Engineer: The target is an acyl carrier protein from Alphaproteobacteria, with this sequence: MTDGEALYNITSIVRDQLDDEAIVLDMDTVATSVEGWDSLSHVRIMIAVEEEFGVKFRTSEIAGLKNVGDLVRLVKNRD

The starting design is a nanobody: QVQLQESGGGSVQPGGSLTLSCAASGYGIIPVTTGWFRQAPGKENEGVAAIEFFPGKTTYADSVKGRFTISRDNAKDTVYLRMNSLKPEDTAIYYCASLVFLRGRREFKDYWGQGTQVTVSS

How does it sit?

Analyst: Every structure and outcome here is computed, and none is measured. Numbering runs sequentially along each chain, without an antibody scheme. Binder I30, F101 and F108 gather around a hydrophobic patch formed by target L40, V43, I47 and I62. CDR2 lies against target T32, S39, H42 and A63, while CDR3 arginines R103 and R106 pair with target E50 and E51.

Engineer: What does F53I do? That CDR2 ring rests on target T59 and A63.

Analyst: Predicted affinity increases, so this design becomes the baseline. I53 meets target I62 and A63, and binder V32 shifts from target L40 to V43. Binder F54 and framework N74 also gain contacts, suggesting that the smaller side chain lets the surfaces settle together.

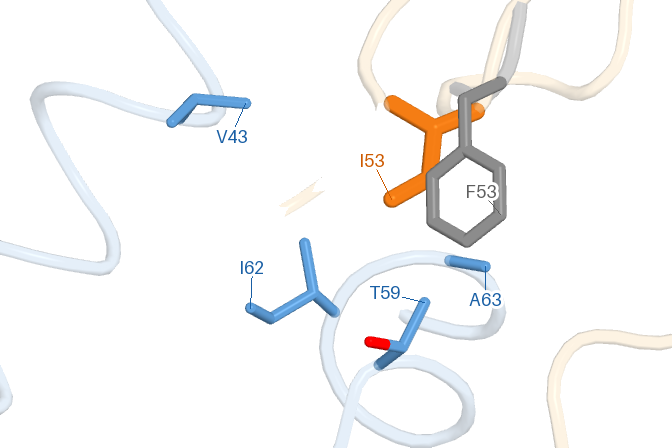
F53I is shown near target T59, I62 and A63, with the old side chain gray, the new one orange and target residues blue. Each close-up shows one of several predicted models, with close polar atoms joined by dashes; the text counts only contacts that most of the models share.

Engineer: Binder R103 lies against target I47 and K56, forms a salt bridge with E50 and hydrogen-bonds to the F57 backbone. What about R103H?

Analyst: Predicted affinity decreases. Histidine keeps I47 and hydrogen-bonds to E50, but loses the salt bridge and backbone bond, probably because it is shorter and mostly neutral.

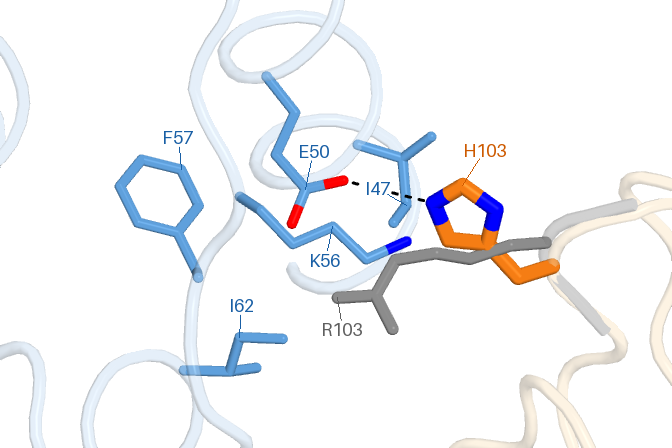
R103H is shown with target I47, E50, K56 and F57.

Engineer: And I30L with I53Y? Binder I30 touches target V43, I47 and I62, while I53 touches I62 and A63.

Analyst: There is a large decrease in predicted affinity. L30 loses V43, Y53 only grazes A63, and the framework contacts with target T59 and S60 disappear. Altered branching or the bulky ring could be responsible, but the edits can't be separated.

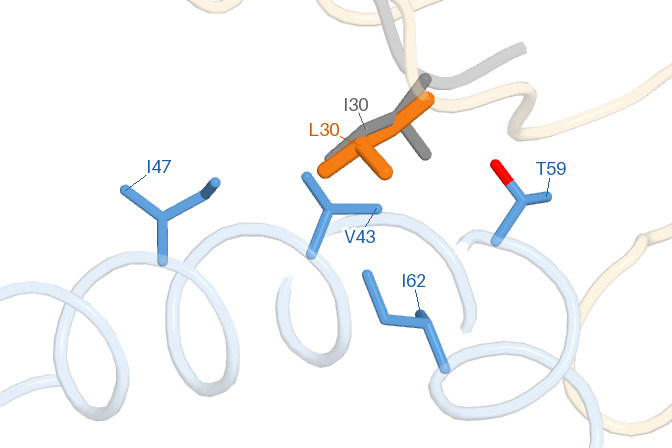
I30L is shown with target V43, I47 and I62.

Engineer: R106Y removes the binder's salt bridge to target E51. How does it fare?

Analyst: Predicted affinity is about the same, and the baseline stays. Tyrosine leans on target I47 instead, so either that compensates or the bridge contributes little.

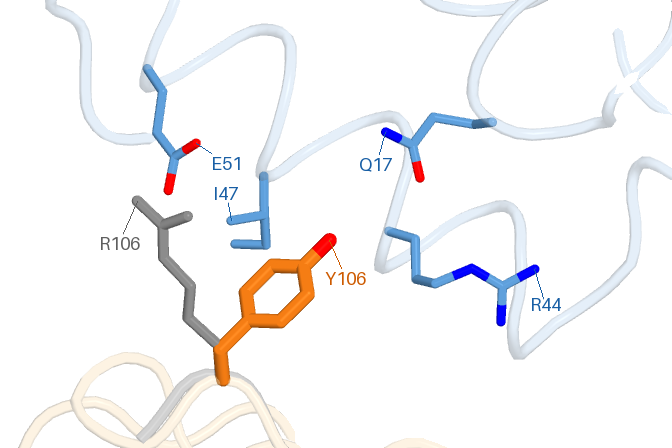
R106Y is shown with target I47 and E51.

Engineer: Take F54V with R103N. Binder F54 contacts target A31, T32, H42 and L65, and R103 spans I47, E50, K56 and F57.

Analyst: Predicted affinity decreases sharply. V54 sits against target D38, S39 and H42, N103 hardly reaches its neighbors, and binder I30 loses target I47. Shortening both side chains plausibly loosens both ends of the interface.

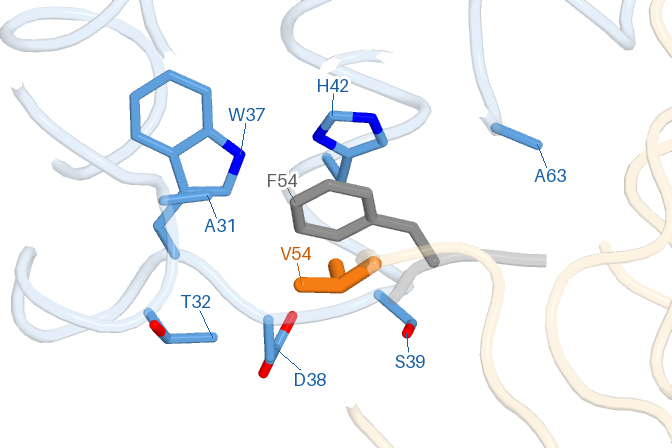
F54V is shown with target T32, D38, S39 and H42.

Engineer: Binder F101 covers target V43 and I47. What happens with F101Y?

Analyst: The edit leaves predicted affinity essentially unchanged. Tyrosine covers the same residues, so the ring seems to do the work, with room for a hydroxyl.

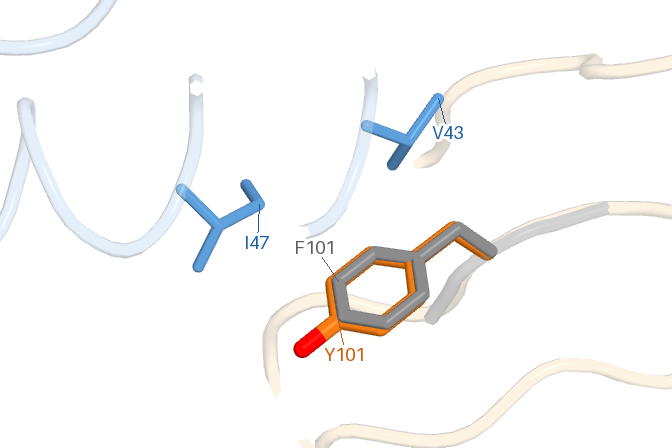
F101Y is shown with target V43 and I47.

Engineer: How about I53F with P55N? Binder I53 sits on target I62 and A63, and P55 on T32.

Analyst: Predicted affinity decreases by a wide margin. F53 returns to target T59 and A63, N55 barely reaches T32, and binder F54 loses target L65. This undoes the earlier gain, and removing proline may also loosen CDR2.

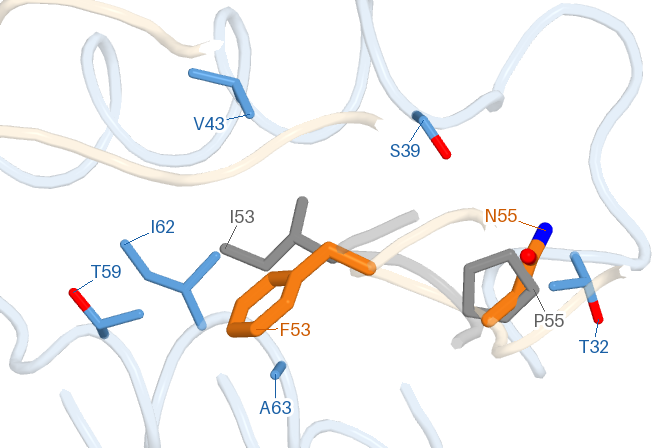
I53F and P55N are shown with target T32, T59, I62 and A63.

Engineer: Binder E52 rests against target S39. What does E52P do?

Analyst: It decreases predicted affinity. Proline makes only a glancing contact with S39. It lacks a polar side chain and a backbone NH, and may distort the start of the loop.

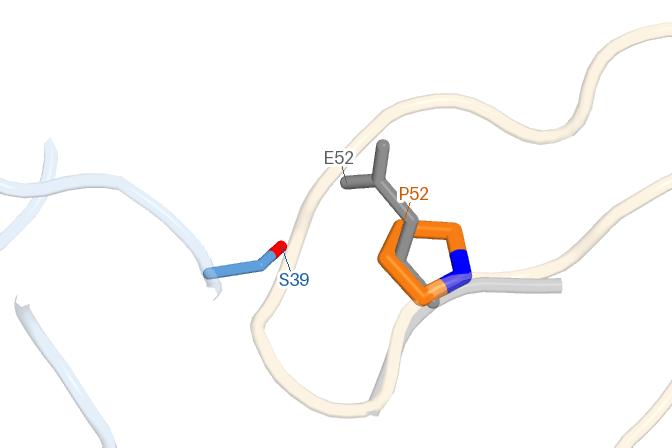
E52P is shown with target S39.

Engineer: What about R106N, at the binder's salt bridge with target E51?

Analyst: Predicted affinity holds about level. Asparagine loses the bridge and only brushes target I47. With so little replacing it, the bridge looks dispensable, perhaps because water competes for both charges.

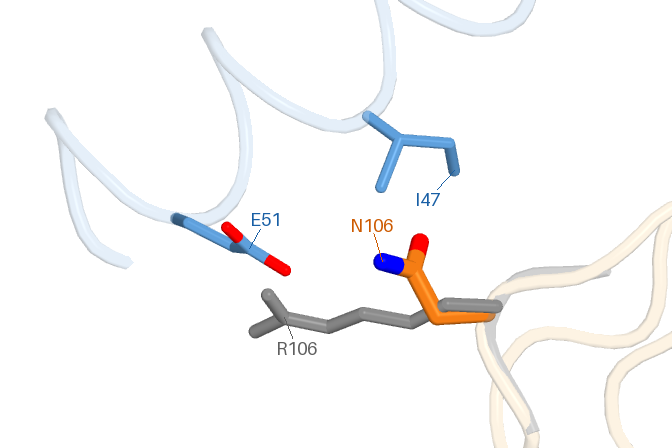
R106N is shown with target I47 and E51.

Engineer: And F54I, replacing the binder ring that touches target A31, T32, H42 and L65?

Analyst: There is no clear change in predicted affinity. I54 takes up target D38, S39 and H42, as valine did. Binder I30 loses target I47 and I62, but binder I53 gains S39 and V43, which may compensate. The ring appears replaceable, pointing toward R103N as the costlier partner of F54V, though valine alone is untested.

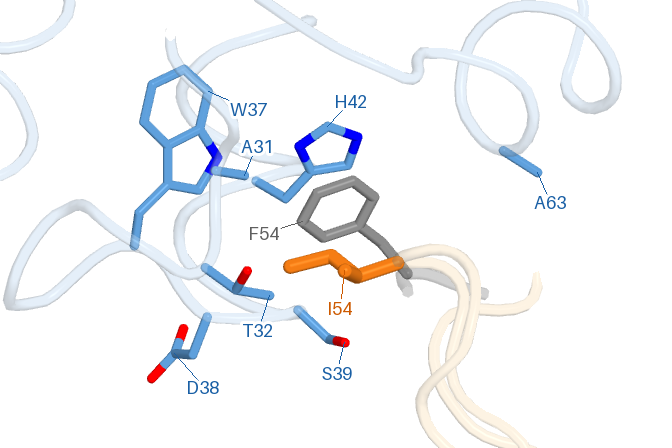
F54I is shown with target T32, D38, S39 and H42.

Engineer: Binder I29 only skims target T59. What comes of I29M?

Analyst: Predicted affinity stays much the same. Methionine finds no lasting contact, as might be expected at the rim.

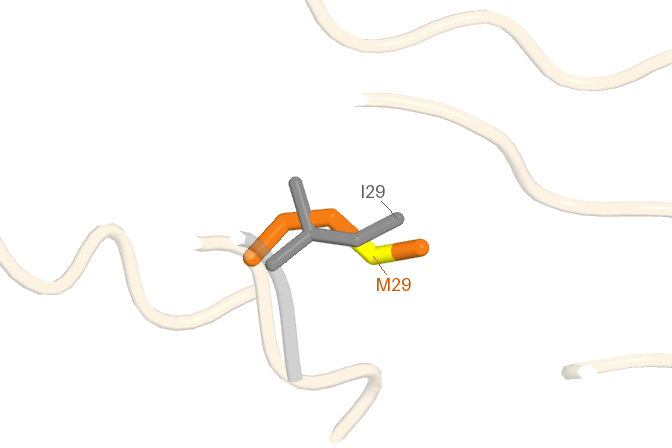
I29M is shown, with no target residue close enough to be drawn.

Engineer: Consider P55D with R103E. Binder P55 touches target T32, and R103 binds E50 and the F57 backbone.

Analyst: Predicted affinity decreases steeply. D55 keeps T32, but E103 loses all the arginine's contacts and hydrogen-bonds to target T59 instead. Repulsion from E50 is plausible, although both edits add negative charge against an acidic target and neither is isolated.

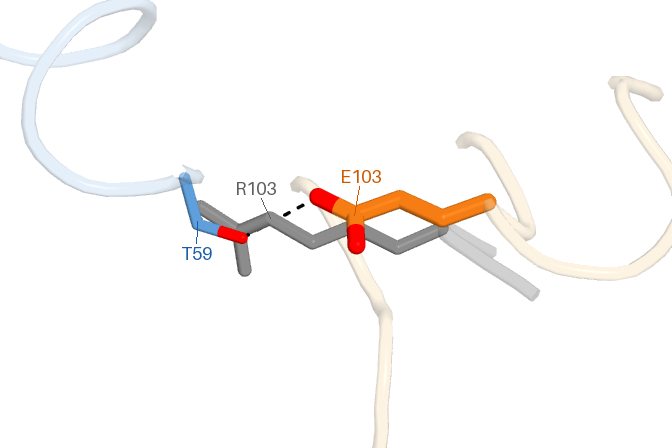
R103E is shown with target T59, with the old binder laid onto the new pose.

Engineer: What about R103Q alone, where the binder's arginine touches target I47, E50, K56 and F57?

Analyst: A decrease in predicted affinity follows. Glutamine keeps I47 and hydrogen-bonds to K56, but misses E50 and F57. Arginine's bonds to those two apparently outweigh the cost of sitting near positive K56.

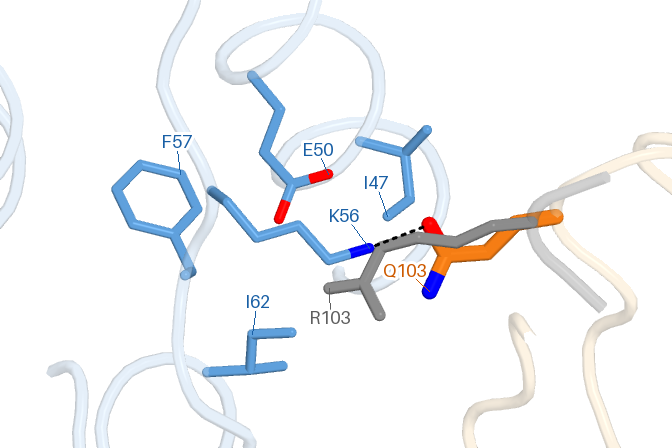
R103Q is shown with target I47, E50, K56 and F57.

Engineer: Binder T33 makes a faint contact with target S39. Does T33V matter?

Analyst: Predicted affinity hardly moves. The similarly shaped valine is just as marginal a contact, so the hydroxyl seems unimportant.

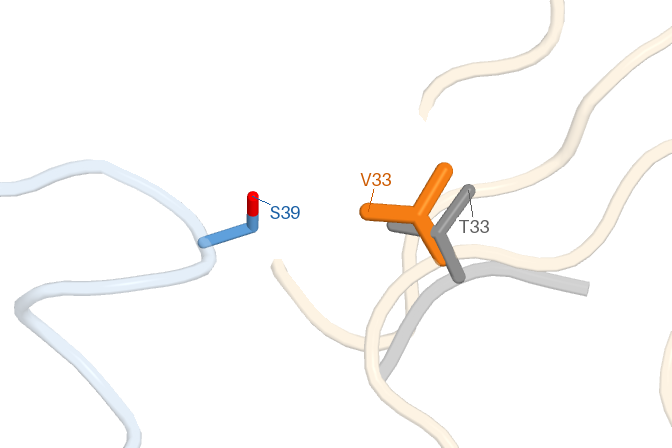
T33V is shown with target S39.

Engineer: How do I53F and P55T fare together? The old binder residues touch target I62 and A63, and T32, respectively.

Analyst: They decrease predicted affinity. F53 again trades I62 for T59, and T55 leaves T32, making a backbone hydrogen bond to target S39. Restoring phenylalanine could explain the decline, so threonine's share is uncertain.

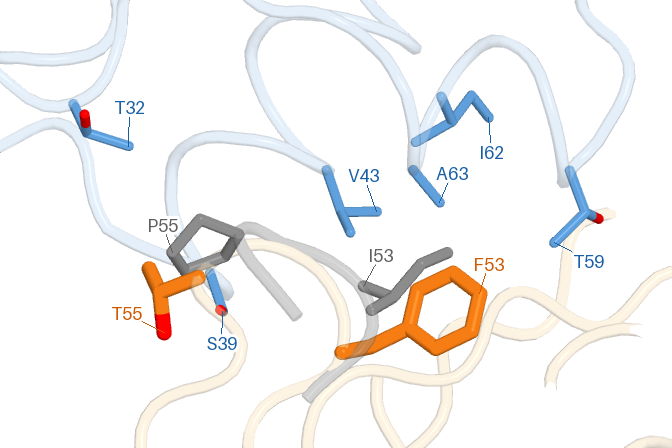
I53F and P55T are shown with target T32, S39, T59, I62 and A63.

Engineer: And E52T with I53S? Binder E52 meets target S39, and I53 meets I62 and A63.

Analyst: Predicted affinity is comparable to the baseline's. T52 keeps S39, while S53 scarcely touches A63. Unless threonine is compensating, the benefit at binder position 53 may come more from removing the ring than from isoleucine's own packing.

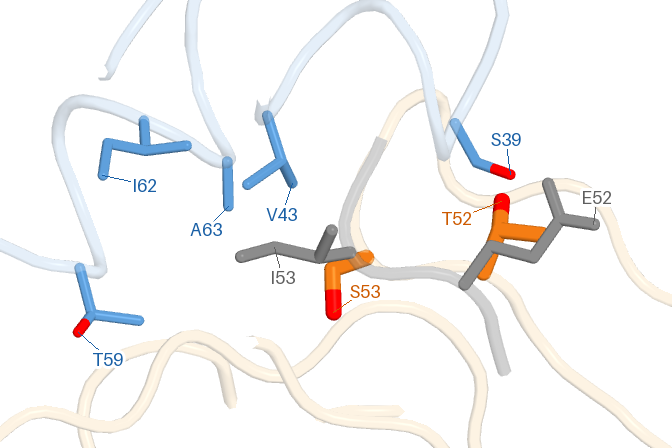
I53S and E52T are shown with target S39, I62 and A63.

Engineer: Binder V32 touches target S39 and V43, and binder F54 touches A31, T32, H42 and L65. What about V32R with F54T?

Analyst: Predicted affinity decreases greatly. No reliable binding arrangement emerges, so contacts can't explain it. Both edits replace hydrophobic side chains with polar ones, and either could be responsible.

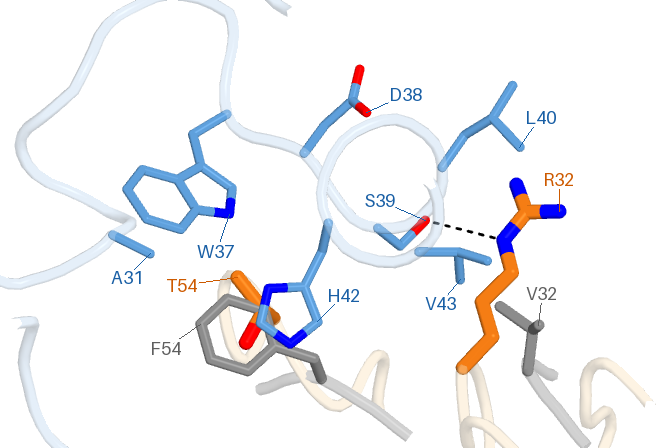
F54T and V32R are shown with target S39, L40, H42 and V43.

Engineer: What does P55S do by itself, at the binder's contact with target T32?

Analyst: Predicted affinity decreases. Serine leaves T32 and makes a backbone hydrogen bond to target S39, while binder I53 loses target A63. Proline probably holds CDR2 in a useful shape, which the new bond doesn't make up for.

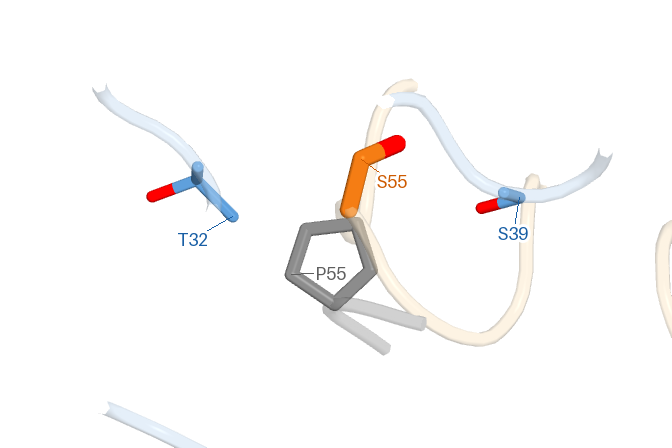
P55S is shown with target T32 and S39.

Engineer: And V32K with R106K? Binder V32 sits on target S39 and V43, and R106 pairs with E51.

Analyst: Predicted affinity increases, making this the new baseline. K32 keeps S39 and V43 and adds target L40, while K106 preserves the salt bridge. Binder E52 and the F54 backbone both gain hydrogen bonds to S39. Lysine's long carbon chain may cover the patch while its charge suits the acidic target. Earlier edits at binder position 106 changed little, which hints at V32K, but no design isolates it.

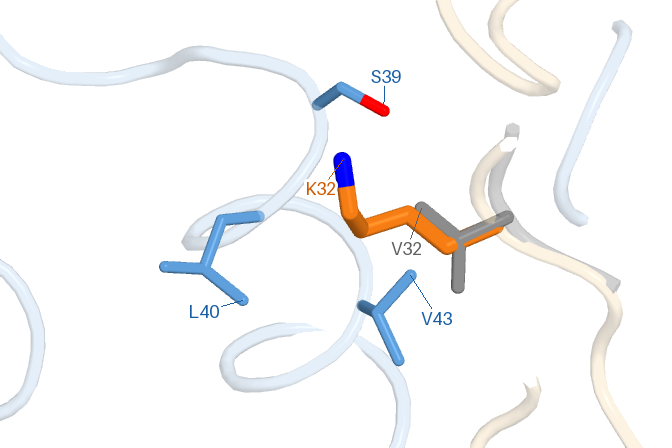
V32K is shown with target S39, L40 and V43.

Engineer: Which design is best overall?

Analyst: The one carrying F53I, V32K and R106K. Its predicted affinity is higher than the starting design's, and its interface is modelled with confidence. Its sequence is: QVQLQESGGGSVQPGGSLTLSCAASGYGIIPKTTGWFRQAPGKENEGVAAIEIFPGKTTYADSVKGRFTISRDNAKDTVYLRMNSLKPEDTAIYYCASLVFLRGRKEFKDYWGQGTQVTVSS

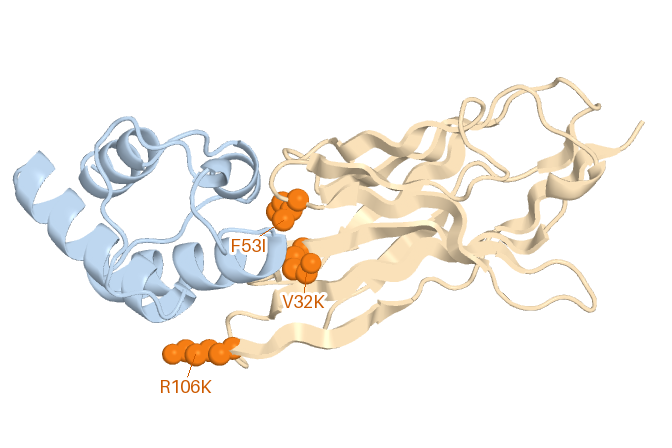
The final complex is shown with the target pale blue, the binder pale orange and the side chains that differ from the start as orange spheres.

Engineer: So what does this target want from a binder?

Analyst: The predictions favor covering target L40, V43, I47 and I62 with hydrophobic side chains, here binder I30, F108 and an aromatic at 101. Lysine at binder position 32 fits beside them, at least alongside K106. Arginine at 103 is the clearest preference, reaching both target E50 and the F57 backbone.

In CDR2, they favor glutamate or threonine at 52 against target S39, a non-aromatic residue such as isoleucine at 53, phenylalanine or isoleucine at 54 near target H42, and proline at 55. Binder positions 29, 33 and 106 tolerate the changes tried.

They disfavor replacing R103 or P55, proline at 52 and a ring at 53. The I30L and I53Y pair and the V32R and F54T pair are also best avoided, though the share of each edit is unknown.